# Antibody mutants against a bacterial acyl-CoA binding protein

Target, acyl-CoA binding protein (residues unprefixed): MSTLAEQFKTAQEEVVQLNDAPDVQTKLKLYALYKQSSDGDVSGDRPSAINFVAQAKYDAWAKLKGTSNDDAMTQYVALVEELKKNDQ

Starting antibody Fv (H: heavy, L: light, each numbered sequentially): VH: QVQLVQSGAEVKKPGSSVKVSCKASGYTFTDYLMNWVRQAPGQGLEYLGIISPDDGVTNYNEKFKGRVTITADKSTSTAYMELSSLRSEDTAVYYCARLNINQFSPDDGIDVWGQGTMVTVSS VL: DVVMTQSPLSLPVTLGQPASISCRSSQSLDDELFDNLLYWFQQRPGQSPRRLIYQASNRDSGVPDRFSGSGSGTDFTLKISRVEAEDVGVYYCMQNKQLPYTFGQGTKLEIK

Backbone model:
């Protein structure tokens, strides 16, 4: 039986092996769950919209504020498993 | 329907300034970025700069050495580009162009262009 | 500044034949989120530019499936599988990774 931490590491490896890359919104969700799992709540100043990629990443992570590291890992693993089911 | 409508053509003398307007409609003005791009006759596209209408933050192409100023008026949903100390090589069509950063859209980047404003600088 | 280099600059094509346009960037346009911050625009004679492709390979709504984009990193390609008369115009690649954003020089597609 694998631990949650082992499942999380495995999911990170599996997501880059998908045949079809996820769309931007799904990638943002994966990024945010990874950051919440690894670093906890969002930190630093919100980037300006002229740095739109950085702002999108910050905003997605900020939405997870208050989510525990373990809950974020669980959601990350579940999302990757869903993506694997739909992968061609 | 999303539209960007620009002010009319202008003829200017060297050394003067021009201010081109870009009226946005059909979307929430502060949710998108506004770019300015020009095209000299028979030439390619040249980037001038960008504004976030929400917070007024700008970035300018240094090539213009502070001659370009970009502003936005949230109350009228209108962006402006002013180019000062005009030279004959500034003769071009000037475009405003909306940049899509919407997280809920599968697309991004410049998605809507204004009709263009011809600025002629007679030497 | 990121330099964008298109090839060829002039592209005469026989109707119904394929066309291919290359775009190279002086820096990688890779992005973990957006894949590649590389875009293709079409400018028909007398018109404003129109987006064809976003993120190197995704067709914009209403763009015919004979247009396709590919590539990553520093090398990108726009292909038209069978050129039609309405495809006449100038094609530009553009990068959105680093301000100031920059365009390629343009490729003028003409029917011979």

All structures and binding outcomes here are computed predictions, with no measurements behind them.

## 1. H:L33I

Does H:L33I gain or lose affinity for the target?

Prediction: Neither; affinity is about the same. Leucine and isoleucine both rest against target Ala49 from CDR-H1, so this change in branching seems tolerated. The starting design remains the reference, the best so far, on which each mutant is built.

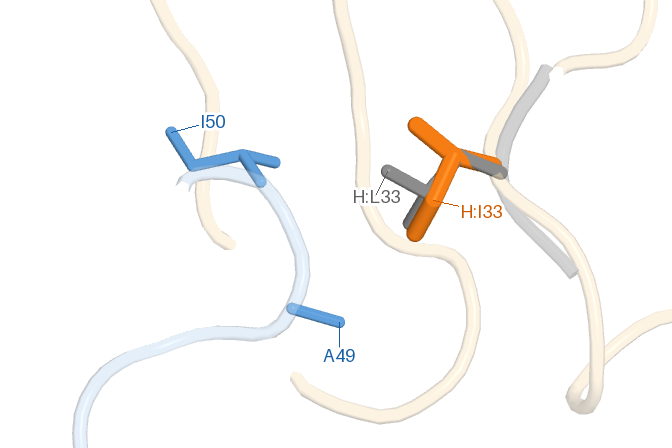
H:L33I near Ala49 and Ile50, with the old side chain gray, the new one orange and target residues blue. In every panel, a dashed line is a polar contact in that particular model; the text goes by what most predictions agree on, which may be fewer bonds.

## 2. L:L33I

True or false: L:L33I strengthens binding.

Prediction: True, binding improves. In CDR-L1, isoleucine keeps leucine's contacts with Lys27, Leu28 and Lys57 and adds Tyr31, while nearby L:Asp31 gains a salt bridge to Lys57. Branching closer to the backbone may seat the loop better against these helices. This mutant becomes the reference.

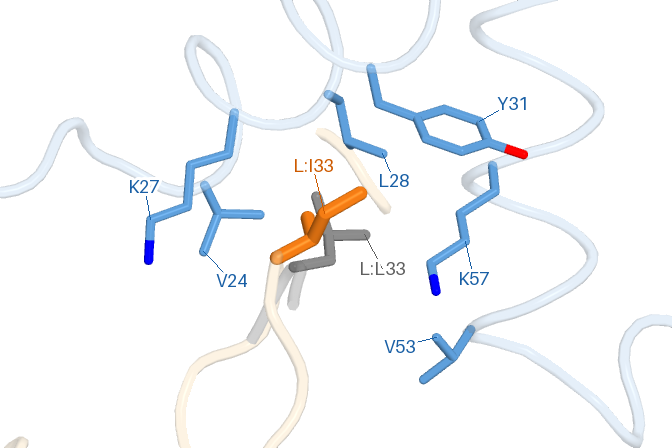
L:L33I with Lys27, Leu28, Tyr31 and Lys57.

## 3. H:S52A and H:F104H

True or false: H:S52A with H:F104H makes a weaker binder.

Prediction: False; binding barely shifts. Alanine in CDR-H2, like serine, only grazes the target loop around Ala49. Histidine in CDR-H3 brushes Gln25 and Lys63, where phenylalanine has no lasting contact, and H:Leu33 loses Ile50. Neither mutation is kept.

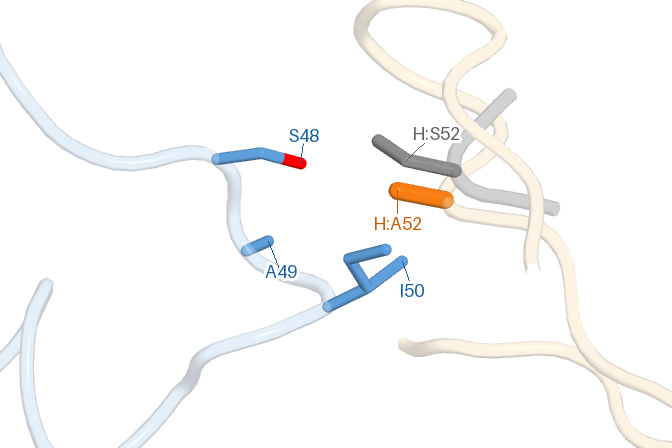
H:S52A beside Ser48, Ala49 and Ile50.

## 4. H:Q103Y and L:E32D

Does H:Q103Y with L:E32D weaken or strengthen the grip?

Prediction: Neither; the grip is essentially unchanged. In CDR-H3, glutamine skims Gln55, whereas tyrosine meets Leu28 and Ala56 and hydrogen-bonds to Asp59. L:Asp32 trades a glancing Lys27 contact for a Lys57 salt bridge. Losses may offset this: L:Asp31 gives up its bridge, L:Ile33 leaves Tyr31 and H:Leu99 leaves Phe52. The reference stands.

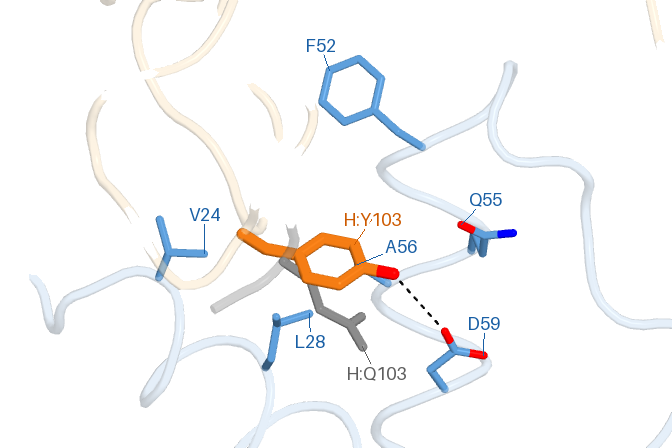
H:Q103Y with Leu28, Gln55, Ala56 and Asp59.

## 5. H:S52R

How does H:S52R rank against the reference?

Prediction: Far below it. Arginine presses on Ala49, which serine only brushes, but H:Leu33 loses Ala49, and both H:Asp55 and H:Val57 lose Ser48. A long, charged side chain probably crowds a spot that accommodates serine or alanine.

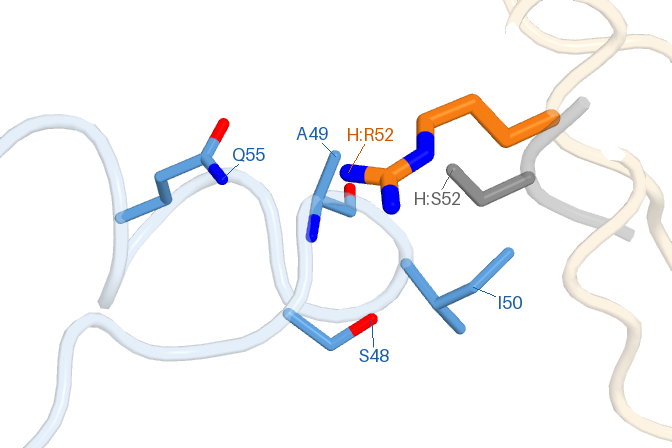
H:S52R beside Ser48, Ala49 and Ile50.

## 6. L:L37V

Would L:L37V compromise the binder's hold?

Prediction: Yes, it likely would. Leucine lies against Val53, while the shorter valine makes no sustained contact. The salt bridges from L:Asp31 to Lys57 and L:Asp35 to Lys27 also disappear, suggesting that leucine's reach helps position the neighbouring loop.

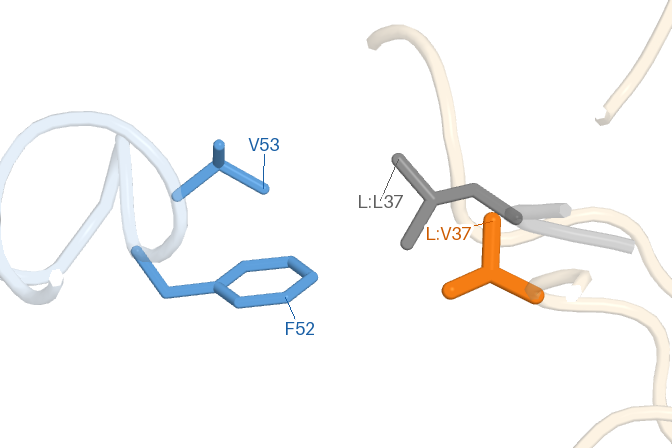
L:L37V near Phe52 and Val53.

## 7. L:Y101M

Does L:Y101M gain or lose affinity?

Prediction: It loses affinity. This CDR-L3 tyrosine touches Ile50 and Phe52 only lightly, and methionine has no stable contact. Yet H:Leu99 also loses Phe52, and L:Leu37 loses Val53. The ring may act as a brace for other interface residues.

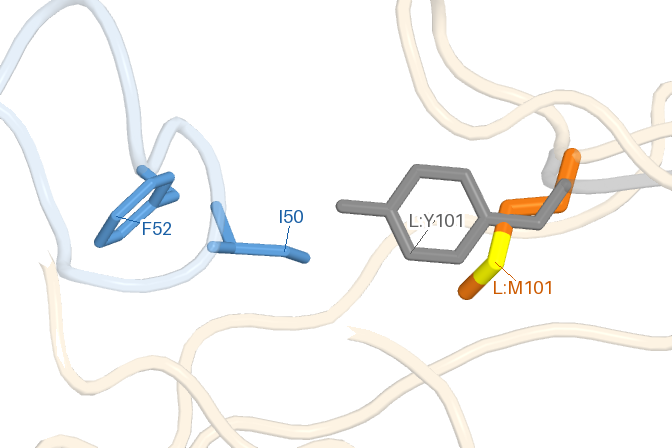
L:Y101M near Ile50 and Phe52.

## 8. H:L33Y

True or false: H:L33Y strengthens binding.

Prediction: False; binding gets much weaker. Leucine contacts Ala49 and Ile50; tyrosine keeps Ala49 and hydrogen-bonds to Gln55. Although H:Asn59 picks up Ile50, H:Val57 loses it, and the hydrogen bond from H:Asp55 to Ser48 breaks. The ring seems too bulky beside this target loop.

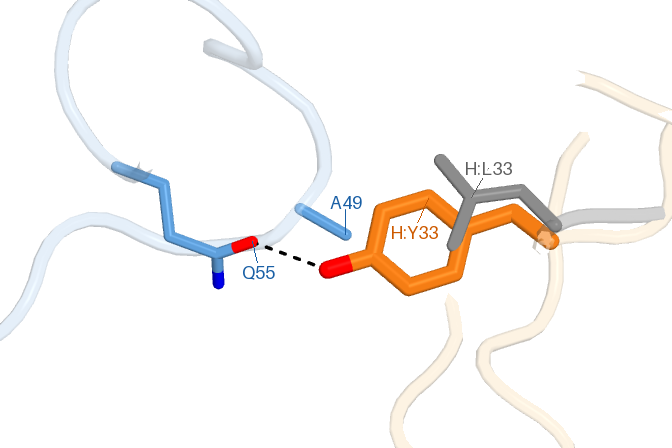
H:L33Y with Ala49 and Gln55, the old binder overlaid on the new pose.

## 9. L:D31E

True or false: L:D31E makes a weaker binder.

Prediction: False, it makes a stronger one. Glutamate in CDR-L1 preserves aspartate's salt bridge to Lys57 and adds packing against Val53. Its extra methylene plausibly supplies reach and nonpolar surface without sacrificing charge. The mutation joins the reference.

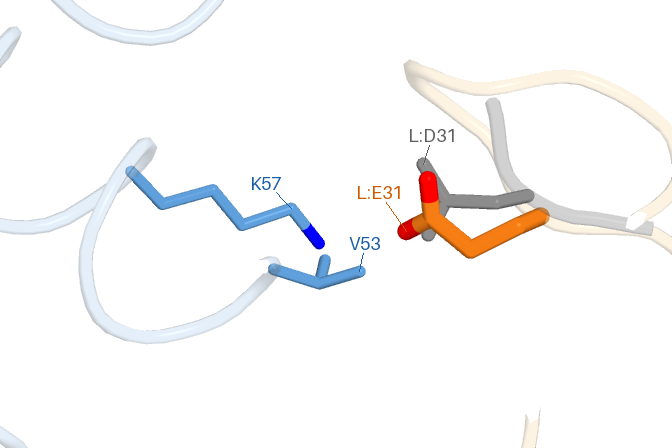
L:D31E with Val53 and Lys57.

## 10. H:D108V

Does H:D108V weaken or strengthen the grip?

Prediction: It strengthens it. The CDR-H3 aspartate has no persistent target contact, whereas valine settles against Phe52. A nonpolar side chain probably suits that aromatic ring better than a charge does, outweighing H:Leu33's loss of Ile50. This mutation is carried forward.

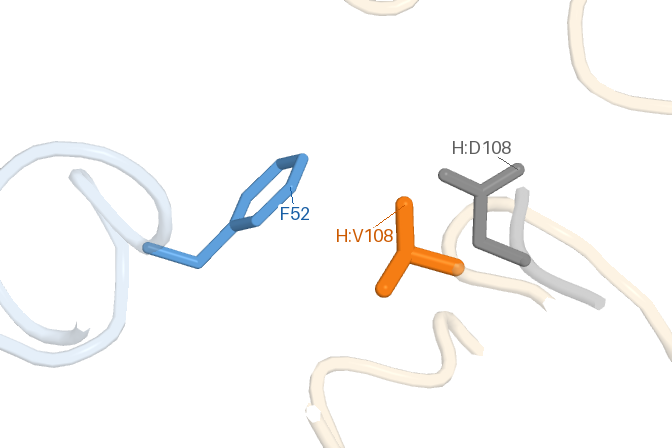
H:D108V beside Phe52.

## 11. H:L33W

Where does H:L33W rank against the reference?

Prediction: Far below it. Tryptophan exchanges leucine's Ala49 contact for Ile50, Asn51, Phe52 and Gln55, and CDR-L1 gains backbone hydrogen bonds to Lys27. However, H:Asp55 and H:Val57 lose Ser48, and H:Gln103 loses its hydrogen bond to Gln25. As with tyrosine, bulk appears to disturb the fit despite new contacts.

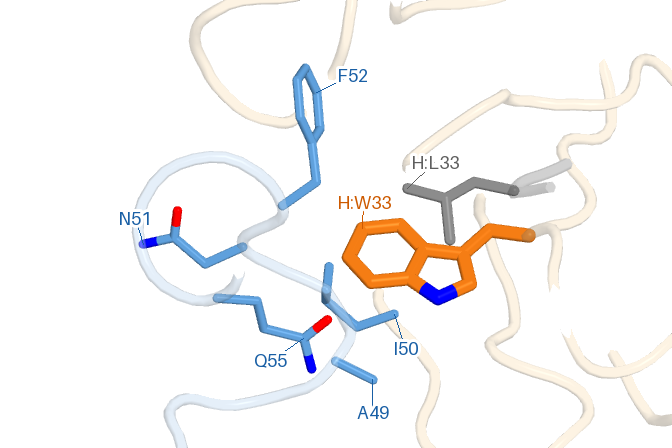
H:L33W with Ala49, Ile50, Asn51, Phe52 and Gln55.

## 12. H:L33M

Would H:L33M compromise the hold?

Prediction: Unlikely; the hold stays about the same. Flexible, nonpolar methionine retains Ala49 and adds Ile50, while L:Leu37 gains Phe52. H:Asp55 again loses its bond to Ser48, so that loss alone probably cannot explain the aromatic mutants. The reference keeps leucine.

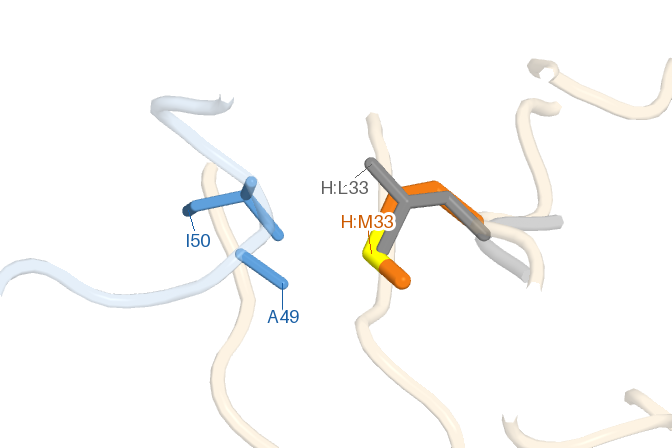
H:L33M beside Ala49 and Ile50.

## 13. H:T58V and H:F104Q

Does H:T58V with H:F104Q gain or lose affinity?

Prediction: Neither; affinity hardly changes. Threonine and valine in CDR-H2 both just skim Ile50. In CDR-H3, glutamine touches Gln25 more lightly than phenylalanine does, and H:Gln103 swaps its Gln25 hydrogen bond for contact with Ala56. These changes seem minor or offsetting, and neither mutation is retained.

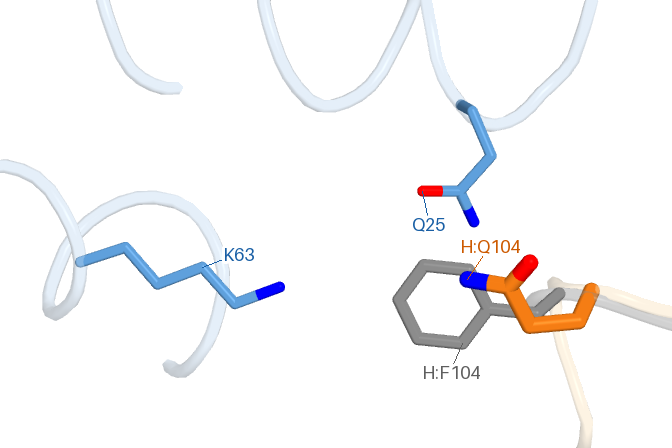
H:F104Q near Gln25 and Lys63.

## 14. H:L33Q and L:I33L

True or false: H:L33Q with L:I33L strengthens binding.

Prediction: False; binding weakens greatly. H:Gln33 keeps Ala49 and adds Ile50, and L:Leu33 still meets Lys27, Leu28 and Lys57, though H:Gln103 loses Gln25 and Leu28. A polar amide may suit Ala49 and Ile50 poorly, and L:I33L undoes an earlier gain, but their shares cannot be separated.

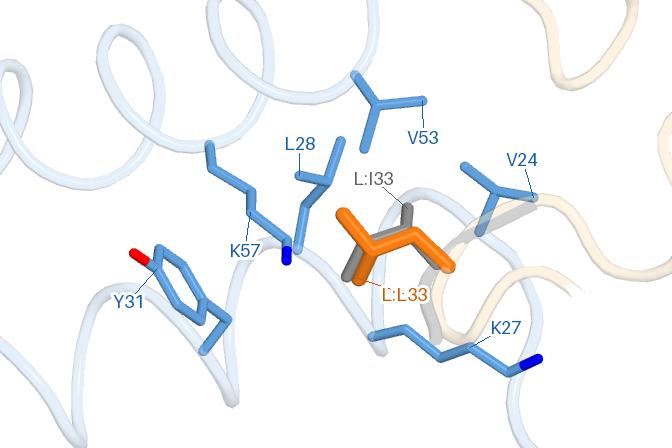
L:I33L with Lys27, Leu28 and Lys57.

## 15. L:E31Q

True or false: L:E31Q makes a weaker binder.

Prediction: True, it becomes weaker. Glutamine matches glutamate's size and keeps Val53, but cannot form the salt bridge to Lys57. Extra packing by L:Ile33 and L:Phe34 does not compensate, suggesting that charge matters here as well as length.

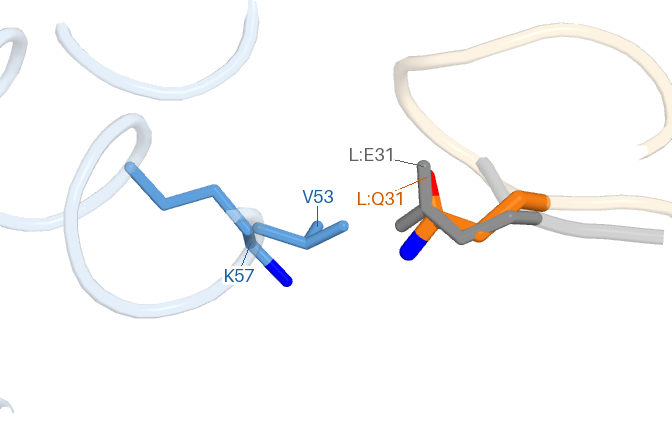
L:E31Q with Val53 and Lys57.

## 16. L:E32L

Does L:E32L weaken or strengthen the grip?

Prediction: It weakens it. In the reference, this CDR-L1 glutamate also pairs with Lys57. Leucine forfeits that salt bridge and only grazes Lys27 and Tyr31, apparently too little packing to replace the charge attraction.

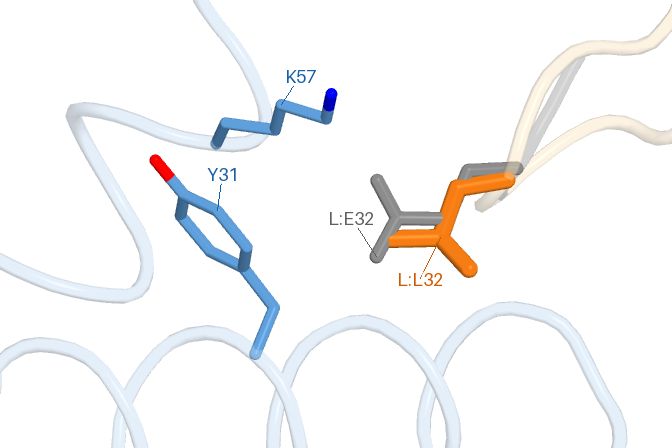
L:E32L near Tyr31 and Lys57.

## 17. H:L99Q and L:D35G

How does H:L99Q with L:D35G rank against the reference?

Prediction: Above it. Glutamine in CDR-H3 has less contact with Phe52 than leucine does, and glycine in CDR-L1 drops aspartate's salt bridge to Lys27. Elsewhere, H:Leu33 gains Ile50 and L:Asn96 gains Phe52, while CDR-H3 sheds contacts with Gln25 and Leu28. The contacts do not readily explain the gain, and neither mutation can be credited alone. Both are kept.

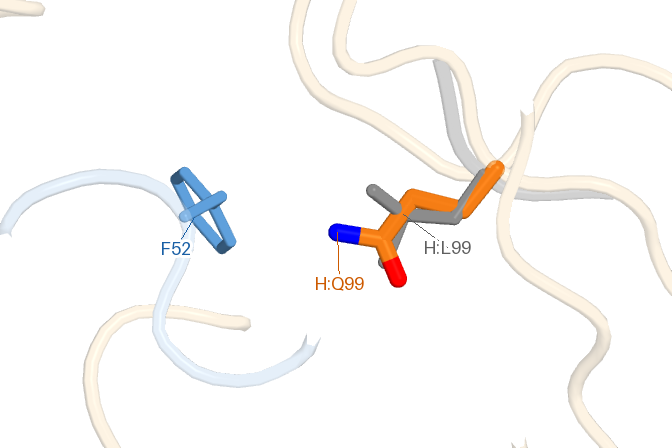
H:L99Q beside Phe52.

## The resulting design

The best design overall carries L:L33I, L:D31E, H:D108V, H:L99Q and L:D35G. Its predicted binding ranks far above the start, and its interface is modelled with confidence.

Final sequence: VH: QVQLVQSGAEVKKPGSSVKVSCKASGYTFTDYLMNWVRQAPGQGLEYLGIISPDDGVTNYNEKFKGRVTITADKSTSTAYMELSSLRSEDTAVYYCARQNINQFSPDVGIDVWGQGTMVTVSS VL: DVVMTQSPLSLPVTLGQPASISCRSSQSLDEEIFGNLLYWFQQRPGQSPRRLIYQASNRDSGVPDRFSGSGSGTDFTLKISRVEAEDVGVYYCMQNKQLPYTFGQGTKLEIK

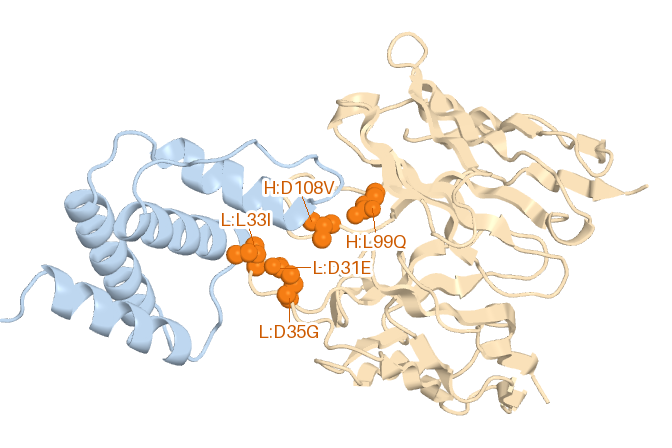
The final complex, with the target pale blue, the binder pale orange and side chains that differ from the start as orange spheres.

## What this target wants

Near target Lys57, the predictions favor acidic side chains at L:31 and L:32. Glutamate does best at L:31, although in the final model it lies against Val53 and L:Glu32 holds the salt bridge. Isoleucine is preferred to leucine at L:33, facing Lys27 and Leu28.

Around Phe52 and Val53, they favor mostly nonpolar partners: H:Val108, alongside the untested H:Ile101 and L:Phe34. L:Leu37 and L:Tyr101 appear to provide support. H:Gln99 and L:Gly35 are supported only as a pair.

At the Ser48–Ile50 loop, they favor leucine, isoleucine or methionine at H:33 and a small residue at H:52, with H:Asp55 and H:Val57 contacting Ser48.

The changes to avoid, as modelled, are large aromatics at H:33, arginine at H:52, valine at L:37, methionine at L:101 and removal of either charge near Lys57.